Student: The target is ubiquitin-related modifier 1: MSITVDVEFSGGLELIMKDKVRQATVSLPATADGKPTTVRQVILYVRDNLVADKPQLFSTENTVRPGVLVMINDSDWEVEGENDYQVQDKDKVLFISTMHGG
The starting design is an antibody Fv: VH: QITLKESGPTLVKPTQTLTLTCTFSGFSVSSKYVFVSWIRQPPGKALEWLASIPTETMKYNNPSLKSRLTVTKDTSKNQVVLTMTNMDPVDTATYYCARADLEDSPSATFEIWGQGTLVTVSS VL: DIQMTQSPSSLSTSVGDRVTITCRASQDIDSSVAWYQQKPGKAPKLLIYAADNLQSGVASRFSGSGSGTDFTFTISSLQPEDVATYFCQQGYDYPITFGQGTKLEIK

Here is the predicted structure of the unmutated complex.
Amino acid sequence: MSITVDVEFSGGLELIMKDKVRQATVSLPATADGKPTTVRQVILYVRDNLVADKPQLFSTENTVRPGVLVMINDSDWEVEGENDYQVQDKDKVLFISTMHGG
Amino acid sequence: QITLKESGPTLVKPTQTLTLTCTFSGFSVSSKYVFVSWIRQPPGKALEWLASIPTETMKYNNPSLKSRLTVTKDTSKNQVVLTMTNMDPVDTATYYCARADLEDSPSATFEIWGQGTLVTVSS
Amino acid sequence: DIQMTQSPSSLSTSVGDRVTITCRASQDIDSSVAWYQQKPGKAPKLLIYAADNLQSGVASRFSGSGSGTDFTFTISSLQPEDVATYFCQQGYDYPITFGQGTKLEIK
């Protein structure tokens, strides 16, 4: 059982991604260790698989770097539960850096 | 034409709370690629960043002033409001609002500034 | 906090001269530097972003360069209207910080 999440990068984050992609589709299991997959797992997947350079500009150890905005289906992740938001199939997650290198 | 304008009191007594409003024309404050910041400049001194508010709920405050600052967006009025408590004469400065467009500029840069408003803190 | 140290603090030179102002960051900030012009009683005006990109509508005599910790702002041929104070700004990490400024005058 897997879910598909569309991720987007803006504010210069695309510059540190593999092939400088602005968009990618991520396939994840619907559950991990018996628990629903959350946006935290999407963040860690992006860090480990899509970032080509300077991962500290995207993430800390277990979440996005301070100054990276997270929008889930055009809604601020703060109102959706932040890292604990349970991702749904075909969700769109937009990462926007407010602070980054050029 | 896109413009920003600061408004509020120009004279505040020590210990009072300052409230400044930044009003936008020519774009919506609710745009997800555009965020607004407050920056001040004491007379003859360097610019000091105070706060940024990219969304109604996400806010970044200067840690040196964190407990004194509140910043909010009012999308119905196309405004951002700064509140700063316990004013002191050292807070005398010109206060600016400025915007950064995150889609067209890969770093946080302020391409459009308000004219600024001088706030004097004196008894 | 990332400190931006600007040099020189003031500069007096002649129309037509090349002007160079430097800014040093206290840590590697990649290319996350902007340069602003500020005239007395006015708000700053963005000239250069991301170290070396000229802002739309800004005269081509203005330029920037550098990466890492050392950044340079240049006016290729000083004009009378360029009398102002110039600031660098880092956009790498919060809190956002500015250089202390360089006051440029014509002798």
How does it sit?

Tutor: Every structure and outcome here is a computational prediction, not an assay result. Numbering is sequential along each chain. The heavy-chain loops cover a hydrophobic strand surface around target Leu69, Leu94 and Ile96, bordered by acidic Asp74, Asp76 and Glu78. The light-chain loops hold the target's tail at Met99 and His100 and form salt bridges with its Lys54 and Arg65. This is our initial working design.

Student: What about heavy-chain Tyr60→Phe with Ser107→Arg? Tyr60 rests on target Gly67 and Leu69, while Ser107 grazes target His100.

Tutor: Predicted binding is about the same, so neither is kept. Phe60 still touches target Gly67, and Arg107 reaches target Gly11, Gly12 and Gly101. Contacts lost elsewhere may offset the gains.

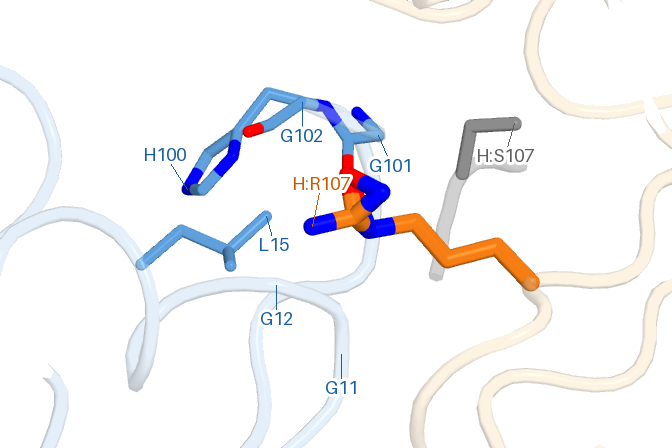
Heavy-chain Ser107→Arg near target Gly11, Gly12 and Gly101, with the old side chain gray, the new one orange and target residues blue. Each close-up shows one of several predicted models, with close polar atoms joined by dashes; only those that persist from model to model count as bonds in the text.

Student: Light-chain Ile96 lies against target Met99. What does Ile96→Tyr do?

Tutor: It is predicted to diminish binding and is dropped. No reliable pose emerges, but the larger ring may crowd the methionine.

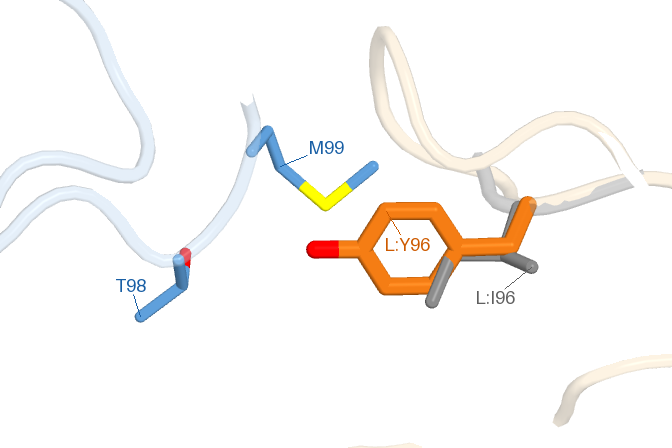
Light-chain Ile96→Tyr overlaid on the earlier pose, beside target Thr98 and Met99.

Student: And heavy-chain Leu102→Glu, where leucine contacts target Ile96 and Thr98?

Tutor: Diminished binding is predicted, so leucine stays. The variant cannot be placed with confidence, though burying a charge against this largely nonpolar patch is probably costly.

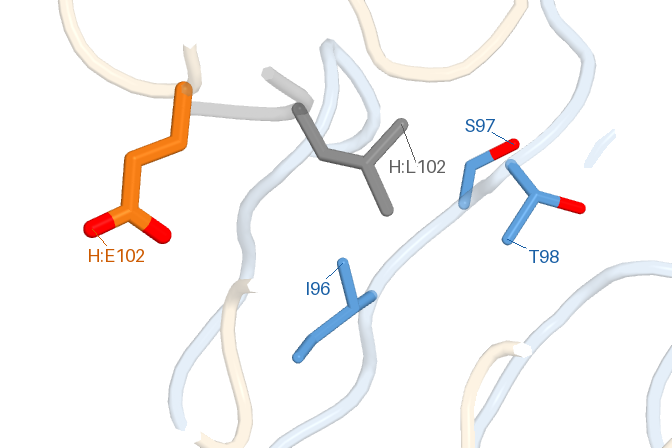
Heavy-chain Leu102→Glu overlaid on the earlier pose, beside target Ile96 and Thr98.

Student: Heavy-chain Tyr33 touches target Ile96, and heavy-chain Thr57 hydrogen-bonds to target Asp76 and Glu78. How do Tyr33→Met and Thr57→Lys fare?

Tutor: Together they are predicted to diminish binding, and both are discarded. Losing the ring or threonine's hydrogen bonds could matter, but there is no dependable pose to explain the result.

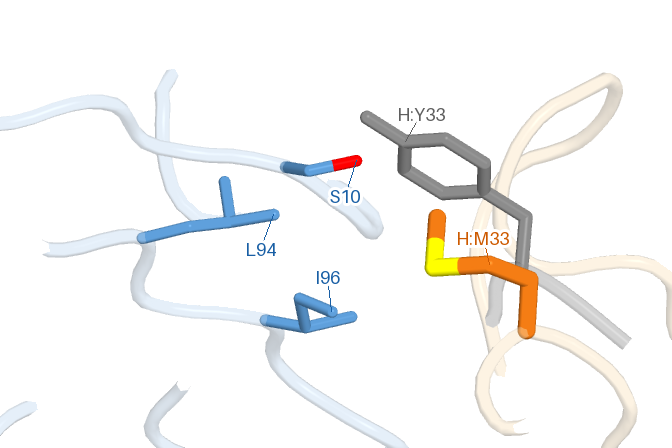
Heavy-chain Tyr33→Met near target Ser10, Leu94 and Ile96.

Student: Suppose that same heavy-chain ring changes by Tyr33→Phe, alongside light-chain Tyr94→Phe? Tyr94 contacts target Gly67 and Met99 and hydrogen-bonds to target Thr98.

Tutor: Modelled binding hardly moves, and both tyrosines stay. Phe33 lies against target Leu94 and Ile96, while Phe94 keeps its packing without the hydrogen bond. Neither hydroxyl seems essential.

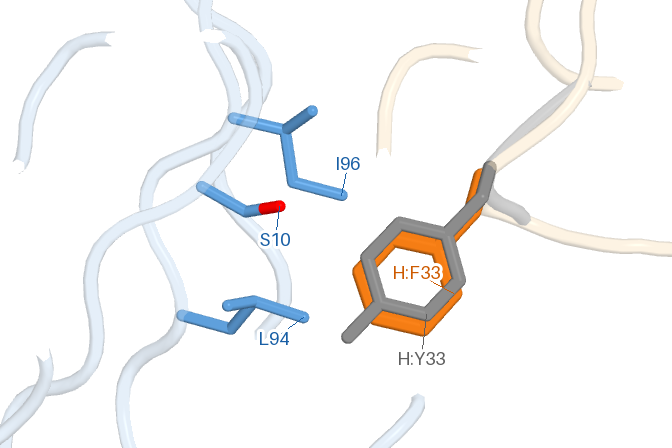
Heavy-chain Tyr33→Phe near target Ser10, Leu94 and Ile96.

Student: What of heavy-chain Met58→Lys? The methionine leans on target Leu69 and Asp76.

Tutor: This substitution is predicted to boost binding and enters the working design. Lysine still touches target Leu69 and adds a salt bridge to target Glu78. It probably suits this boundary because its hydrocarbon stem can cover the leucine while its charged tip reaches the acidic rim.

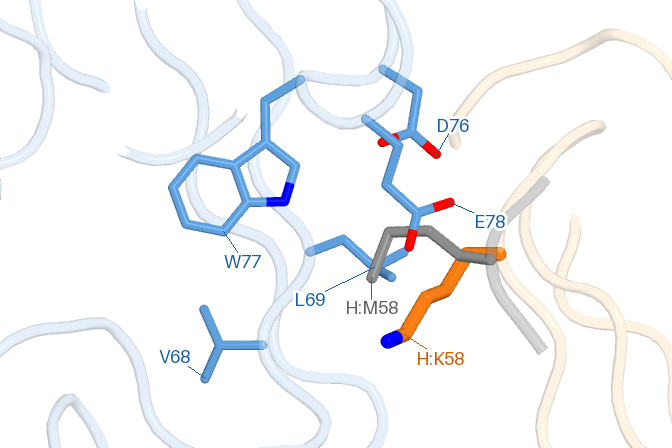
Heavy-chain Met58→Lys near target Leu69, Asp76 and Glu78.

Student: How about heavy-chain Tyr60→Asn with Leu102→Tyr? Tyr60 now touches target Gly67, while Leu102 covers target Ile96 and Thr98 and shares a backbone hydrogen bond with target Gly11.

Tutor: The pair is predicted to diminish binding and is set aside. The pose shifts, Asn60 leaves target Gly67, and Tyr102 keeps the backbone bond but trades target Ile96 for Met99. Either substitution could loosen the fit over the strands.

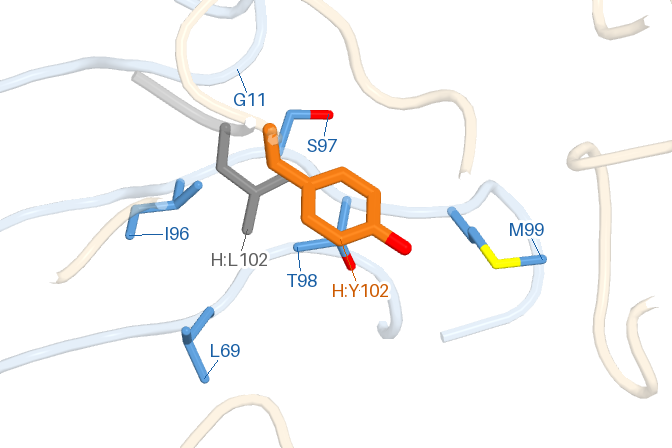
Heavy-chain Leu102→Tyr near target Gly11, Ile96, Thr98 and Met99.

Student: Light-chain Ser31 brushes target His100, and light-chain Ser32 sits against it. What follows from Ser31→Arg and Ser32→Asp?

Tutor: The prediction is diminished binding, so the serines remain. Asp32 hydrogen-bonds to the histidine, but Arg31 finds no lasting partner, and heavy-chain contacts with target Ile96, Gly67 and Met99 are lost. The new bond may not repay that disturbance.

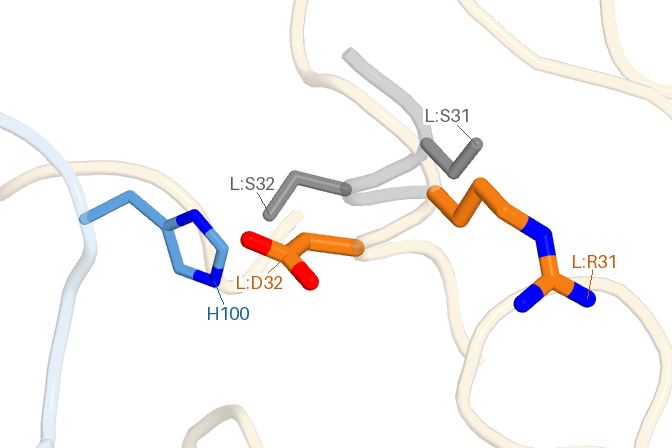
Light-chain Ser31→Arg and Ser32→Asp near target His100.

Student: What if heavy-chain Lys58→Met comes with Ala100→Leu? Lys58 contacts target Leu69 and Glu78, whereas Ala100 has no stable target contact.

Tutor: That variant is predicted to diminish binding and is not kept. Met58 returns to target Leu69 and Asp76 without the salt bridge, and Leu100 does not engage the target. This fits the earlier preference for lysine, though the leucine may also contribute.

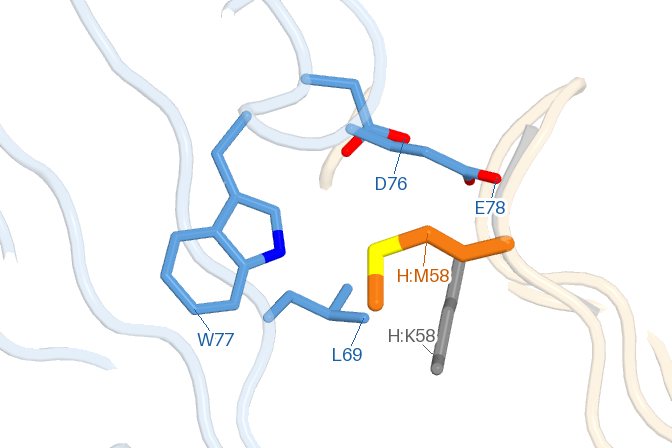
Heavy-chain Lys58→Met near target Leu69, Asp76 and Glu78.

Student: Heavy-chain Glu103 hydrogen-bonds through its backbone to target Arg22. What does Glu103→Gln do?

Tutor: It leaves predicted binding essentially unchanged, and the working design stands. Glutamine only skims target Ser10 and Arg22, and the outcome suggests the negative charge adds little.

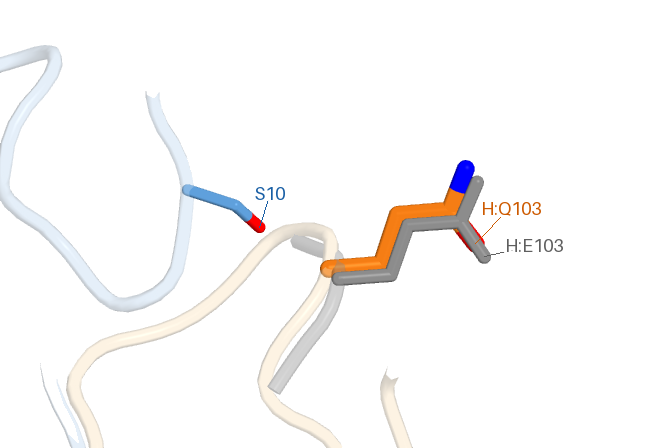
Heavy-chain Glu103→Gln near target Ser10.

Student: And heavy-chain Tyr60→Leu, replacing the ring over target Gly67?

Tutor: Leucine is predicted to diminish binding, so tyrosine stays. The new side chain merely grazes target Thr98. Since the phenylalanine variant holds level and the asparagine variant falls back, a flat ring seems best for covering the glycine's exposed backbone.

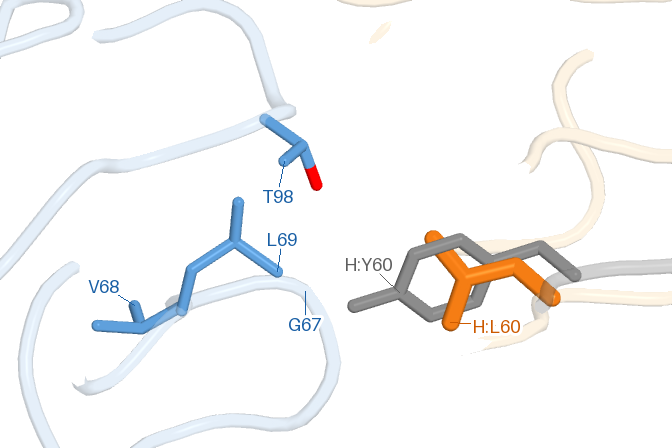
Heavy-chain Tyr60→Leu near target Gly67, Leu69 and Thr98.

Student: Heavy-chain Pro106 scarcely reaches target Gly11. How does Pro106→Ile fare?

Tutor: It is predicted to diminish binding and is dropped. Isoleucine makes no persistent contact, and neighboring heavy-chain Ser107 loses its packing against target Thr98 and Met99. Proline's restricted backbone may help shape the loop.

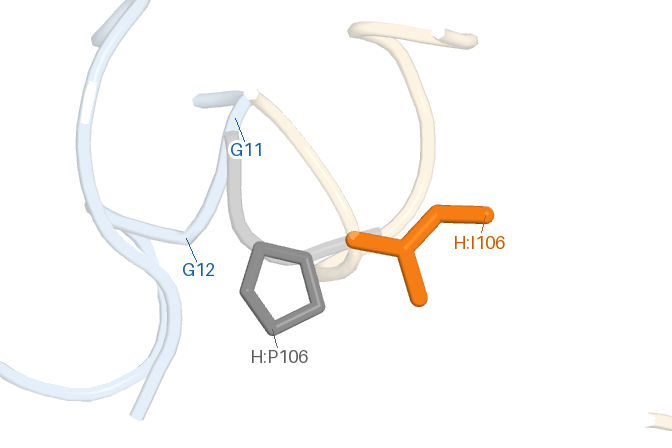
Heavy-chain Pro106→Ile near target Gly11 and Gly12.

Student: What about light-chain Tyr94→Leu? The tyrosine hydrogen-bonds to target Thr98 and touches target Met99.

Tutor: Predicted binding diminishes, so Tyr94 remains. Leucine retains only the methionine contact, and heavy-chain Lys58 loses its salt bridge. Because the phenylalanine variant tolerates losing the hydrogen bond, the ring is probably what matters.

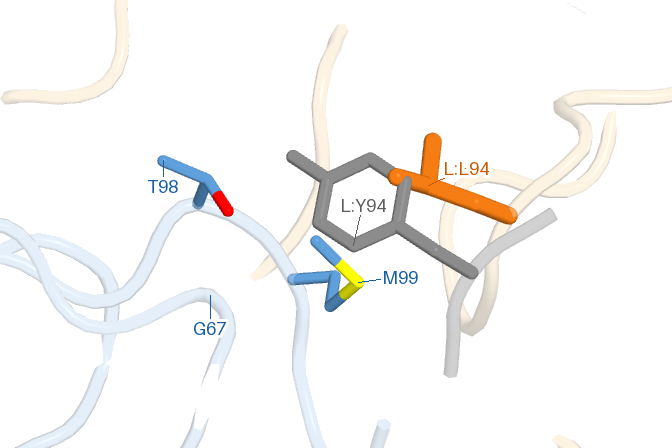
Light-chain Tyr94→Leu near target Gly67, Thr98 and Met99.

Student: Heavy-chain Ser107 now hydrogen-bonds to the backbone of target Ser97, Thr98 and Met99. What happens with Ser107→Gly?

Tutor: Glycine is predicted to boost binding and joins the working design. It forms a backbone hydrogen bond with target Gly11, while heavy-chain Pro106 settles against target His100. Having no side chain may permit a loop shape less accessible to serine or arginine.

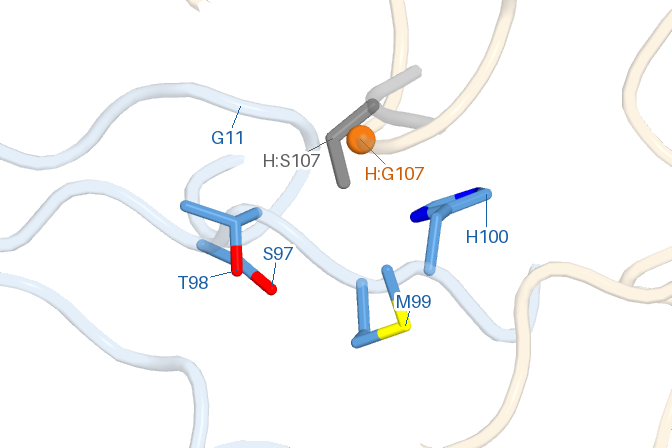
Heavy-chain Ser107→Gly near target Gly11, Thr98, Met99 and His100.

Student: And heavy-chain Glu103→Tyr with light-chain Ser32→Ala? Here Glu103 brushes target Ser10 and Arg22, and Ser32 hydrogen-bonds to the backbone of target His100 and Gly101.

Tutor: A boost in binding is predicted, and both carry forward. Tyr103 lies against target Arg22 and bonds to it through its own backbone, while Ala32 touches target His100. Light-chain Asp30 also gains a hydrogen bond to that histidine. Aromatic rings pair well with arginine, and alanine may fit snugly by the tail, but their contributions cannot be separated.

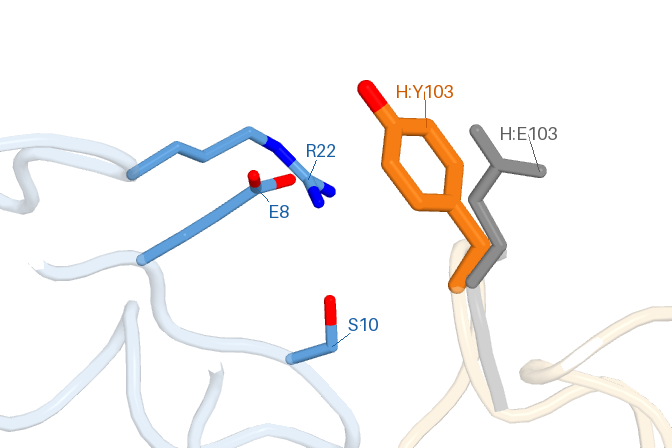
Heavy-chain Glu103→Tyr near target Glu8, Ser10 and Arg22.

Student: What of heavy-chain Phe35→Met with Ser105→Tyr? Phe35 contacts target Thr98, and Ser105 skims target Gly11 and Gly12.

Tutor: These are predicted to boost binding, so the working design takes both. Met35 and Tyr105 touch much what their predecessors did, while heavy-chain Thr55 and Thr57 lose hydrogen bonds to target Asp76. The contacts do not explain the gain.

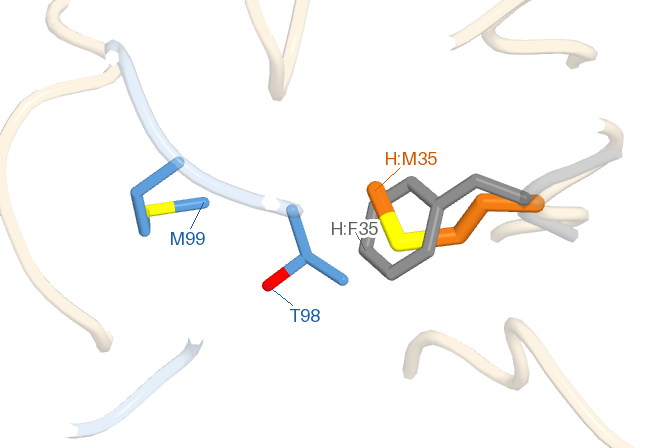
Heavy-chain Phe35→Met near target Thr98 and Met99.

Student: Light-chain Asp93 forms a salt bridge with target Arg65. What does Asp93→Leu do?

Tutor: Computed binding holds roughly steady, and aspartate stays. Leucine only brushes target Arg65 and Met99, but those threonine bonds to target Asp76 return, perhaps compensating for the bridge.

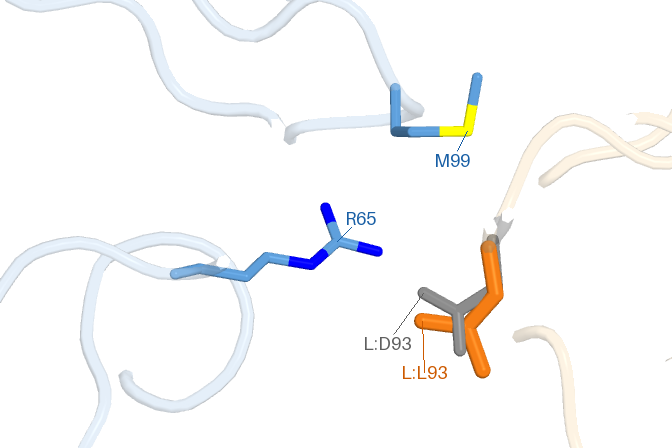
Light-chain Asp93→Leu near target Arg65 and Met99.

Student: How about heavy-chain Tyr103→Thr with light-chain Asp30→Trp? Tyr103 rests on target Arg22, while Asp30 pairs with target Lys54 and hydrogen-bonds to target His100.

Tutor: The combination is predicted to diminish binding and is discarded. Thr103 hardly reaches the arginine. Trp30 spreads over target Ile16, Lys54, Leu57, Gly101 and Gly102, but gives up the salt bridge and hydrogen bond. Broader coverage apparently cannot offset the losses at one or both positions.

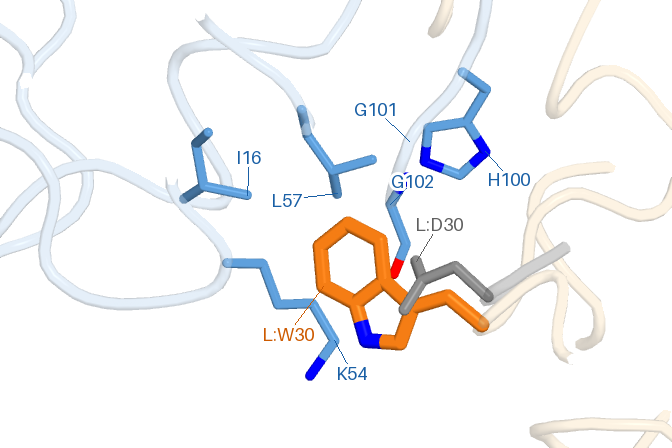
Light-chain Asp30→Trp near target Ile16, Lys54, Leu57 and His100.

Student: Which design comes out best overall?

Tutor: The one carrying heavy-chain Phe35→Met, Met58→Lys, Glu103→Tyr, Ser105→Tyr and Ser107→Gly, plus light-chain Ser32→Ala. Its predicted binding is far better than the starting design's, and its interface is modelled with confidence.
Its sequence is: VH: QITLKESGPTLVKPTQTLTLTCTFSGFSVSSKYVMVSWIRQPPGKALEWLASIPTETKKYNNPSLKSRLTVTKDTSKNQVVLTMTNMDPVDTATYYCARADLYDYPGATFEIWGQGTLVTVSS VL: DIQMTQSPSSLSTSVGDRVTITCRASQDIDSAVAWYQQKPGKAPKLLIYAADNLQSGVASRFSGSGSGTDFTFTISSLQPEDVATYFCQQGYDYPITFGQGTKLEIK

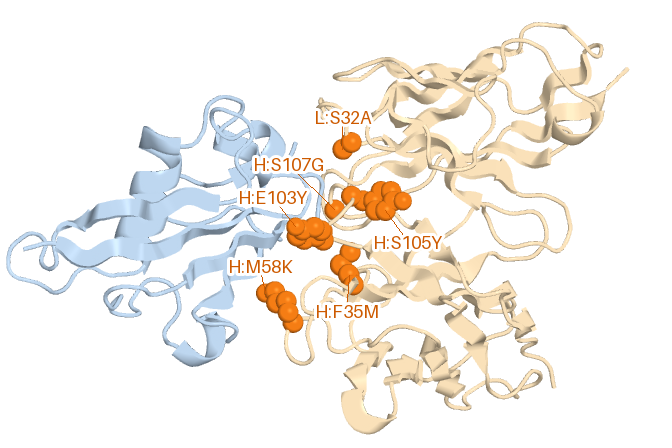
The final complex, with the target pale blue, the binder pale orange and side chains that differ from the start as orange spheres.

Student: So what does this target want from a binder?

Tutor: The predictions favor nonpolar cover over its strands and tail: heavy-chain Leu102 and a ring at heavy-chain 33 on target Ile96, a ring at heavy-chain 60 on target Gly67, and light-chain Ile96 with a ring at light-chain 94 around target Met99. The clearest gains come from heavy-chain Lys58, reaching target Glu78, and heavy-chain Gly107, meeting target Gly11 backbone to backbone.

Paired substitutions give less certain support to heavy-chain Tyr103 against target Arg22, light-chain Asp30 and Ala32 by target His100, and heavy-chain Met35 and Tyr105. The predictions argue against an acid at heavy-chain 102, a bulky ring at light-chain 96, leucine in place of the rings at heavy-chain 60 or light-chain 94, and exchanging heavy-chain Pro106 for isoleucine.